The binder covers a series of strand edges and neighbouring loops on LIM domain only 1, a protein built largely from two zinc-binding LIM domains. Nothing here was measured: the structures came from a prediction model, and each verdict on binding reflects how that model scored the computed interface.

Target: MLSVQPKGKQKGCAGCNRKIKDRYLLKALDKYWHEDCLKCACCDCRLGEVGSTLYTKANLILCRRDYLRLFGTTGNCAACSKLIPAFEMVMRARDNVYHLDCFACQLCNQRFCVGDKFFLKNNMILCQMDYEEGQLNGTFESQVQ
Starting binder: MELVKIKYYTKEEILEFKKYVEKQKEKYEKSQKGDEYTAINFPLIPEGFSFEDINVIELYKLN

Backbone model:
Amino acid sequence: MLSVQPKGKQKGCAGCNRKIKDRYLLKALDKYWHEDCLKCACCDCRLGEVGSTLYTKANLILCRRDYLRLFGTTGNCAACSKLIPAFEMVMRARDNVYHLDCFACQLCNQRFCVGDKFFLKNNMILCQMDYEEGQLNGTFESQVQ
Amino acid sequence: MELVKIKYYTKEEILEFKKYVEKQKEKYEKSQKGDEYTAINFPLIPEGFSFEDINVIELYKLN
């Protein structure tokens, strides 16, 4: 009958399972790591050197770049068709996203700023003038209110 | 053991950003009056992104 009692776990590296004797160590994911053992699963960059965060998904430990490359699908501006970078400020209308400078009336091309009114009718983004004109001319069917 | 923390983000800062994103969404939804909306900007959140995927790395000095 034999038992083995492993030594203290707070200084054990989660990456290599060896005791951390270095001058510095990293804490992440409620675990301790050698600086060289906490690496991105895709590019092997040392995550403690790149920044102060890491990303976990699908049982992977990743840097921001590889996390966004694998899981960070963004969208294209519905006006100009160019890709919008992650976390860039955008306007939305229903399921579409737009650069701030691309968000405009679809009839007259007048741009909208934050705080402006716009109207959604018949899948169109409209300024107040063009919306009201379309209502008066019956362009939007017989719904007049 | 002497721990020296070097911090760039905290869990509190990640939560604050999440709350801001949710607040902007609420502003947009509340602005609707029939066909009328107010133009409100949002940070573009990638489809596969989750705030729970972000984890802080802390540096400690041992002595």
């Amino acid at each position: 009958m034999l038992s083995v009692q492993p030594k203290g776990k707070q200084k054990g590296c989660a990456g290599c399972n060896r005791k951390i004797k270095d001058r510095y160590l990293l804490k992440a994911l409620d675990k301790y790591w050698h600086e060289d053992c906490l690496k991105c699963a895709c590019c092997d960059c040392r995550l403690g050197e790149v920044g102060s965060t890491l990303y976990t998904k699908a049982n992977l430990i990743l840097c921001r770049r590889d996390y966004l490359r694998l899981f960070g699908t963004t969208g294209n501006c519905a006006a100009c068709s160019k890709l919008i970078p992650a976390f860039e400020m955008v306007m939305r209308a229903r399921d579409n996203v737009y650069h701030l400078d691309c968000f405009a009336c679809q009839l007259c091309n007048q741009r909208f700023c934050v705080g402006d009114k716009f109207f959604l009718k018949n899948n169109m983004i409209l300024c107040q003038m063009d919306y009201e004109e379309g209502q008066l001319n019956g362009t939007f069917e017989s719904q007049v209110q | 053991m002497e721990l020296v923390k070097i911090k760039y983000y905290t869990k509190e800062e990640i939560l604050e950003f999440k709350k801001y994103v949710e607040k902007q969404k609420e502003k947009y939804e509340k602005s609707q009056k029939g066909d009328e909306y107010t133009a409100i900007n949002f940070p573009l959140i990638p489809e596969g992104f989750s705030f729970e995927d972000i984890n802080v790395i802390e540096l400690y000095k041992l002595n």

The starting minibinder met the target in three stretches. Strand 2 ran along target residues 115–120, with backbone hydrogen bonds from Tyr37 to the target's Phe118 and from Ala39 to Gly115 and Asp116. Strand 3 and the loop after it lay against target residues 84–92, where the binder's Phe42 packed on Arg92. Strand 4 paired with the target's Leu25–Lys27 segment, and its Ile57 packed among the target's Leu26, Leu38, Leu47 and Leu54. In the loop before strand 4, Asp53 formed a salt bridge with the target's Lys57. This design was the first reference.

The first mutant carried Ala39→Leu in strand 2 and Val56→Phe in the loop before strand 4. Predicted affinity for the target was maintained, and the starting design stayed the reference. Ala39 had packed on the target's Met91 and Phe118; Leu39 also reached Phe103, Phe112 and Val114. Phe56 packed on the target's Thr53, but the binder's Tyr9 lost its own contact there. Perhaps that loss offset the added greasy contact.

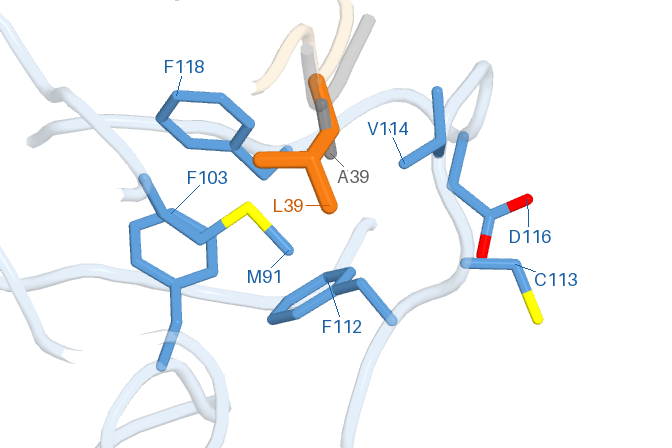
Ala39→Leu beside the target's Met91, Phe103, Phe112, Val114 and Phe118, with the old side chain in gray, the new one in orange and the target in blue. The close-ups each come from a single predicted structure, whose polar contacts are dashed; the text goes by what most predictions agree on, which may be fewer bonds.

Next came Lys7→Glu in strand 1, Phe42→Glu in strand 3 and Asn55→Leu in the loop before strand 4. The model flagged this mutant as probably tighter than the reference, so all three mutations were carried forward. Glu42 kept the packing on the target's Arg92 and added a salt bridge, a natural match of opposite charges. Leu55 gave up Asn55's side-chain hydrogen bond to the target's Thr56 but packed on Leu29, Leu54 and Thr56. Residue 7 made no firm contact before or after. The new charge pair and greasy contact may both have helped, but the mutations were not separated.

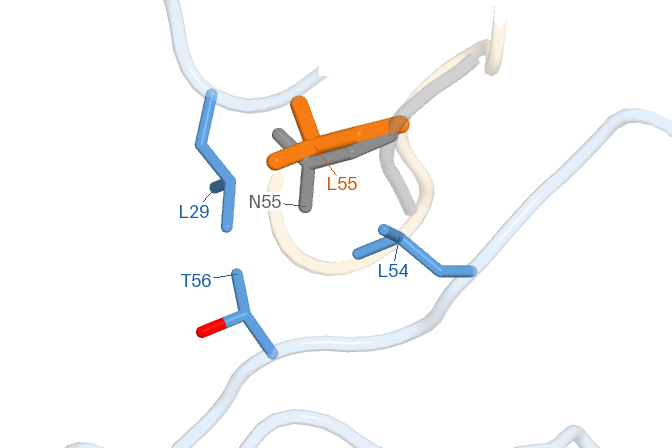
Asn55→Leu beside the target's Leu29, Leu54 and Thr56.

The following mutant combined Asn41→Glu, Glu42→Phe and Phe49→Ile. Scoring suggested far poorer binding to the target, and the reference stood. Phe42 still packed on the target's Arg92 but could not form the salt bridge, a likely part of the loss. Glu41 kept Asn41's packing on the target's Met89 and Val114, while Ile49, in the loop after strand 3, held Tyr67 and Phe87 and added Phe71. The share of each mutation is unknown.

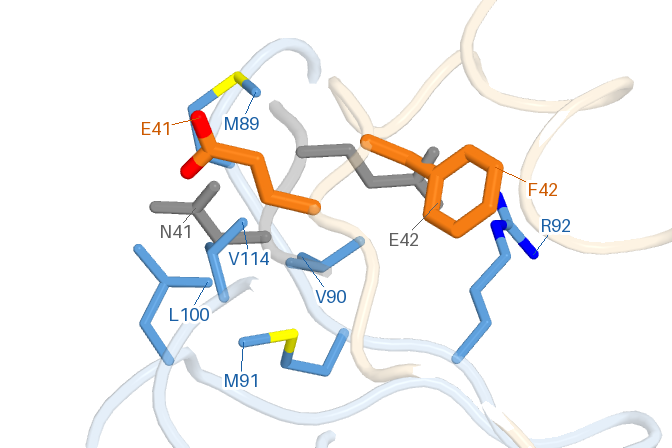
Asn41→Glu and Glu42→Phe beside the target's Met89, Arg92 and Val114.

Glu42→Phe returned in the next mutant, now with Asp53→Asn and Leu55→Phe. Annotation for this binder: predicted to bind the target far worse, so none of the three was kept. Asn53 held its hydrogen bond to the target's Tyr67 and gained one to the backbone of Thr56, but, being neutral, it lost the salt bridge with Lys57. Phe55 made the same contacts as Leu55. Losing two charge pairs at once, at 42 and 53, probably hurt.

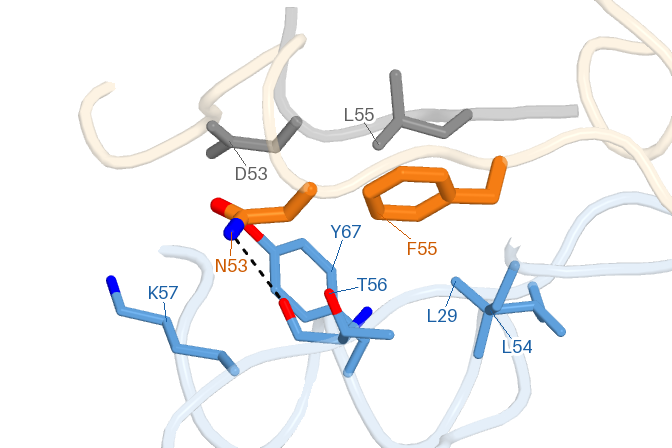
Asp53→Asn and Leu55→Phe beside the target's Leu29, Leu54, Lys57 and Tyr67.

Position 53 changed again in a mutant with Asp53→Leu, Leu55→Ser and Leu62→Met. Predicted affinity for the target decreased greatly relative to the reference, which was retained. Leu53 still packed on the target's Tyr67 but lost both the salt bridge with Lys57 and the hydrogen bond to Tyr67. Ser55 packed only on Leu54, no longer on Leu29 or Thr56. Met62, near the end of the chain, kept its backbone bond to the target's Arg23. A greasy residue facing a lysine and a small polar one facing leucines both look like poor matches.

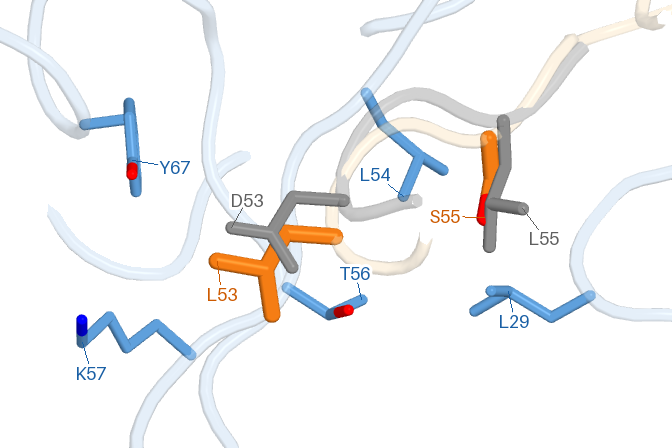
Asp53→Leu and Leu55→Ser beside the target's Leu29, Leu54, Lys57 and Tyr67.

The next mutant brought Leu44→Tyr in strand 3, with Glu47→Ser and Leu55→Ile in the loops. It was flagged as probably indistinguishable from the reference, which did not change. Tyr44 kept its packing on the target's Ile84, Val90 and Val97, and its side chain added a hydrogen bond to the backbone of Gly75. Ser47 lost Glu47's backbone bond to the target's Thr73. Ile55 kept every packing contact of Leu55 and added Ala28, as might be expected of a similar greasy side chain.

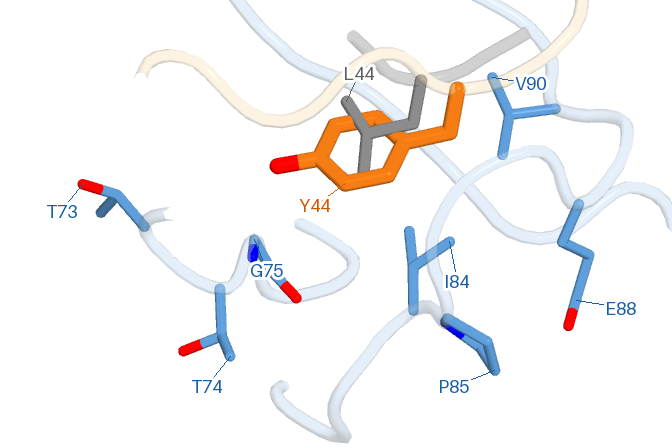
Leu44→Tyr beside the target's Gly75, Ile84 and Val90.

Ile6→Lys in strand 1, Asn41→Lys in the loop before strand 3 and Leu55→Phe were then tried together. Scoring suggested unchanged binding to the target, and the reference stayed. Ile6 had made only slight contact with the target's Ser52, and Lys6 made none that lasted. Lys41 packed on Met89 and Val114 just as Asn41 had. Phe55 again matched Leu55's contacts with Leu29, Leu54 and Thr56, so the site probably accepts an aromatic ring.

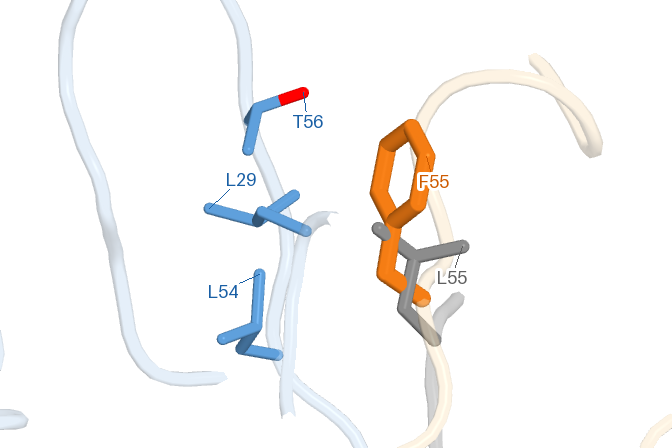
Leu55→Phe beside the target's Leu29, Leu54 and Thr56.

In the next mutant, Tyr20→Asn in helix 1 joined Tyr37→Phe in strand 2 and Glu42→Tyr in strand 3. Annotation for the binder: predicted to bind the target worse, leaving the reference in place. Phe37 kept all of Tyr37's contacts with the target's Phe118 and Leu120. Tyr42 packed on Arg92 and formed a hydrogen bond to it, but, being uncharged, it could not replace the salt bridge. That may explain part of the drop.

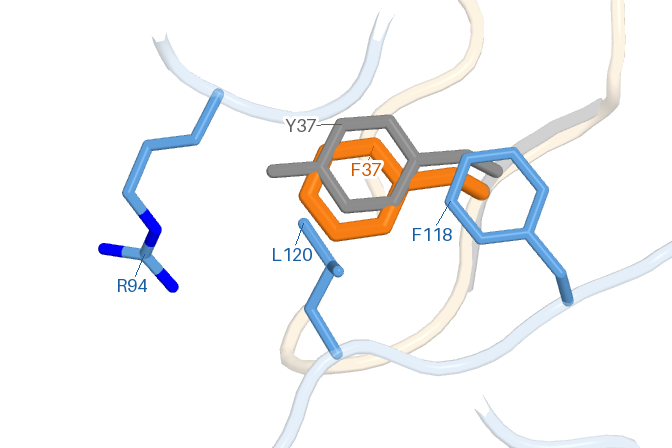
Tyr37→Phe beside the target's Phe118 and Leu120.

Two loop positions changed next, with Tyr8→Gly and Ile54→Val. Predicted affinity for the target increased over the reference, and both mutations were carried forward alongside the earlier three. The contacts do not explain the gain. Tyr8 had packed on the target's Gly51 and Ser52, whereas Gly8 only grazed Ser52 and Thr53. Val54 kept Ile54's packing on Tyr55 but lost Thr53. Which mutation helped is likewise open.

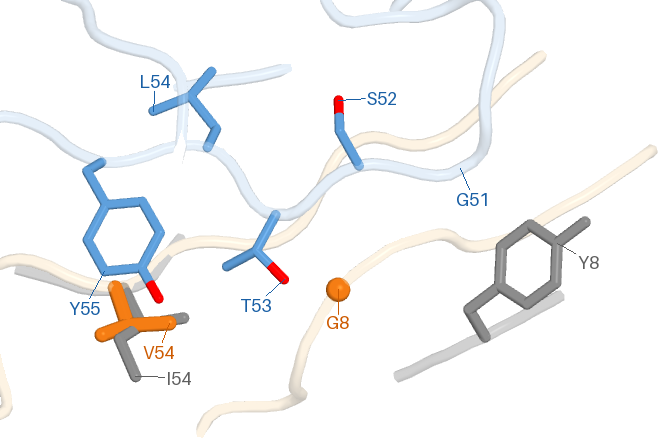
Tyr8→Gly and Ile54→Val beside the target's Gly51, Ser52, Thr53 and Tyr55.

Against this new reference came Tyr20→Trp in helix 1 and Asp53→Gln in the loop. The model flagged the pair as probably looser than the reference, and neither was kept. Trp20 packed on the target's Met89, as Tyr20 had. Gln53 still packed on Lys57 and kept its hydrogen bond to Tyr67, but the salt bridge with Lys57 was gone. The missing charge is a plausible cause.

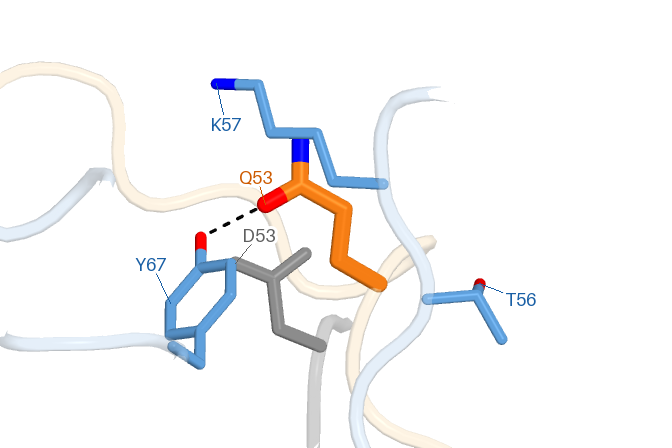
Asp53→Gln beside the target's Thr56, Lys57 and Tyr67.

Another mutant paired two reversals, Glu42→Phe and Val54→Ile, with Lys61→Ile in strand 4. Scoring suggested poorer binding to the target, so the reference held. Phe42 packed on the target's Arg92 in place of the salt bridge. Ile54 regained its contact with Thr53, while Ile61 kept Tyr24 but lost Arg23. The lost charge pair at 42 again offers a reasonable, though unisolated, explanation.

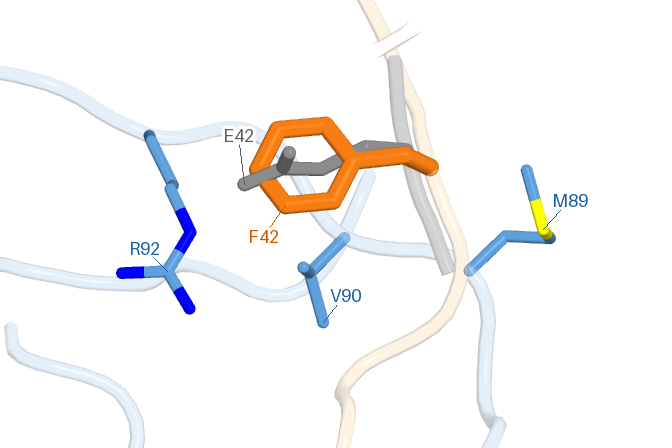
Glu42→Phe beside the target's Met89, Val90 and Arg92.

The loop after strand 3 then took Ile45→Gln and Ser50→Trp. Annotation for the binder: predicted to bind the target far worse, with the reference untouched. Ile45 had packed on the target's Phe87, and Ser50 had lightly touched Lys57 and Tyr67. In the mutant, the model could not place either residue reliably against the target. Polar glutamine may suit Phe87 poorly, but the bulky Trp50 could equally be to blame.

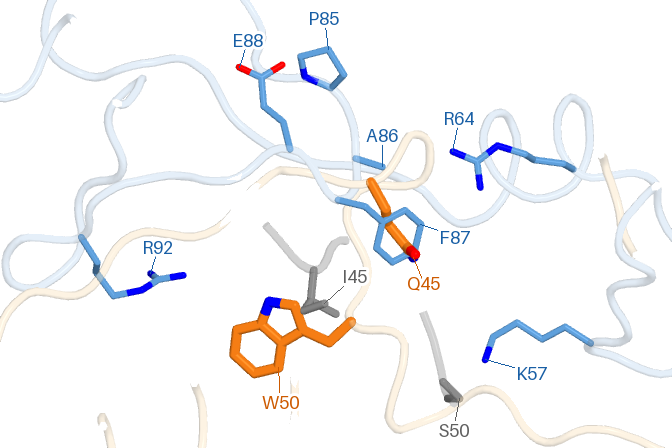
Ile45→Gln and Ser50→Trp near the target's Lys57 and Phe87.

Val4→Leu in strand 1 and Tyr28→Glu in helix 1 followed. Predicted affinity for the target decreased greatly relative to the reference, which remained. Tyr28 had packed on the target's Arg92 and Ala93, with its side chain hydrogen-bonded to the backbone of Arg94. Glu28 kept that bond but packed on Arg94 and Leu120 instead. Residue 4 made only slight contact either way. Loss of the aromatic ring probably mattered.

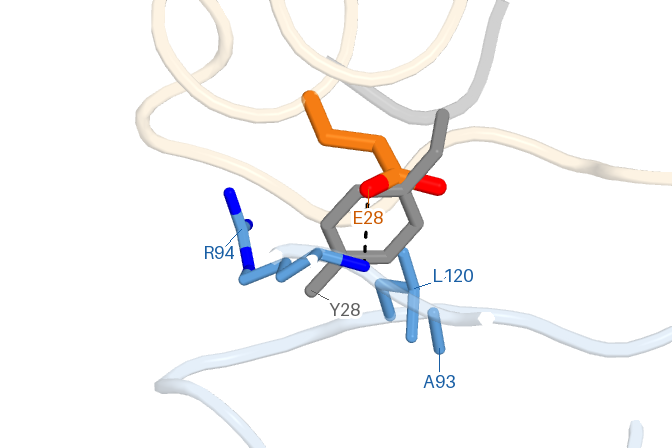
Tyr28→Glu beside the target's Ala93, Arg94 and Leu120.

Position 28 changed again, with Tyr28→Gln alongside Glu58→Gln in strand 4. This mutant was flagged as probably far looser than the reference, and neither mutation was adopted. The side chain of Gln28 formed hydrogen bonds to the backbone of the target's Arg92 and Arg94, yet its packing on Arg92 and Ala93 disappeared. Gln58 kept its backbone bond to Lys27. Hydrogen bonding alone apparently did not make up for the missing ring.

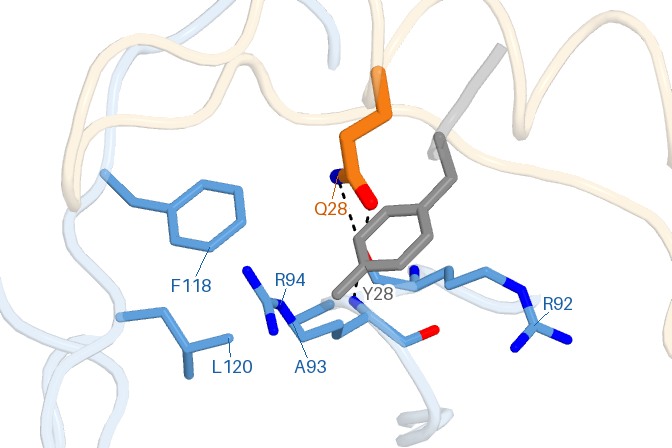
Tyr28→Gln beside the target's Arg92, Ala93 and Arg94.

Next, Tyr37→Trp, Ile45→Leu and Asp53→Tyr were combined. Scoring suggested poorer binding to the target, and the reference stood. Trp37 and Leu45 kept their predecessors' contacts, on Phe118 and Leu120 and on Phe87 respectively. Tyr53 packed on the target's Thr56 and Lys57 but lost the salt bridge with Lys57 and all contact with Tyr67. An uncharged ring was probably a weak substitute for aspartate.

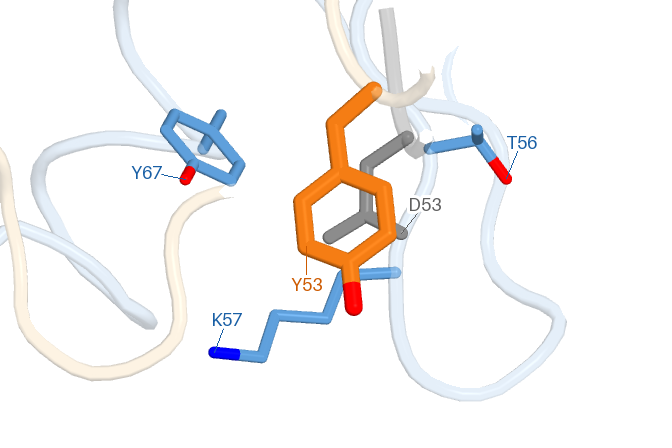
Asp53→Tyr beside the target's Thr56, Lys57 and Tyr67.

The last mutant altered strand 4 with Ile57→Leu and Tyr60→Phe. Annotation for the binder: predicted to bind the target far worse, so the reference survived. Ile57 had packed among the target's Leu26, Leu38, Leu47, Gly48 and Leu54, and Tyr60 had paired with Leu25 through its backbone. Neither replacement kept a steady contact. Both mutations are chemically mild, and the contacts do not show why the strand came loose.

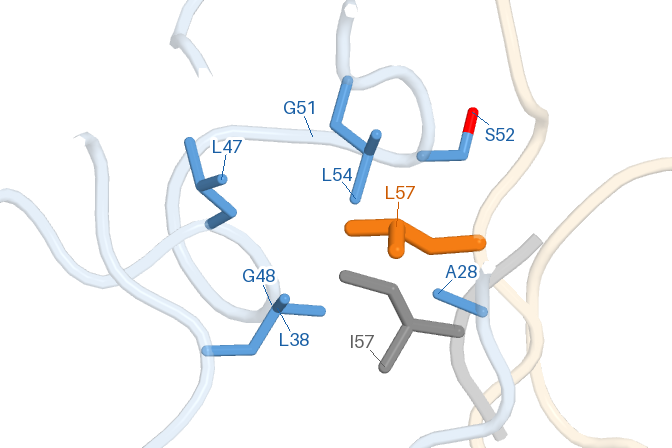
Ile57→Leu beside the target's Leu38, Leu47, Gly48 and Leu54.

The best design overall was therefore the reference set by the Tyr8→Gly and Ile54→Val mutant. It differs from the start by those two mutations plus Lys7→Glu, Phe42→Glu and Asn55→Leu, and is predicted to bind far better.

Final binder: MELVKIEGYTKEEILEFKKYVEKQKEKYEKSQKGDEYTAINEPLIPEGFSFEDVLVIELYKLN

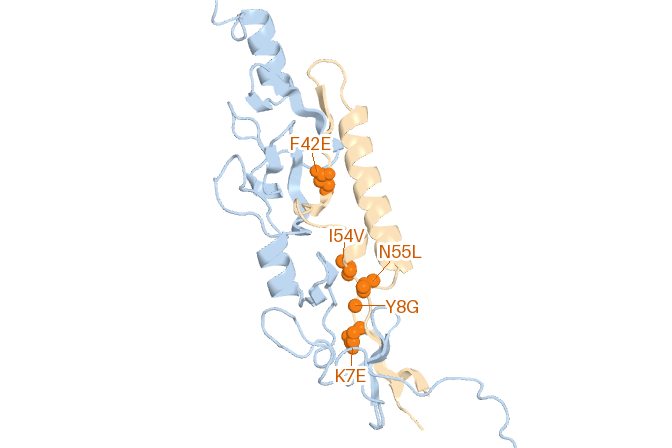
The whole final complex, with the target in pale blue, the binder in pale orange and the side chains that differ from the start as orange spheres.

What does this target want from a binder? The predictions favor acidic side chains opposite its basic ones: glutamate at 42 facing Arg92, and aspartate at 53 facing Lys57. Every uncharged replacement tried at either site came in a mutant that scored worse, though always with other mutations. Position 55 favors a greasy side chain against Leu29 and Leu54; leucine, isoleucine and phenylalanine all appeared in mutants that held their ground, while serine appeared only in one that fell far behind. At 28, the predictions favor keeping tyrosine, whose ring packs on Arg92 and Ala93, over glutamate or glutamine. Strand 4 is best left alone at Ile57 and Tyr60, and polar or bulky changes at 45 and 50 are best avoided, although neither pair was separated. Positions 39, 41 and 44 seem more forgiving: leucine, lysine and tyrosine, respectively, were tolerated there, but brought no predicted gain.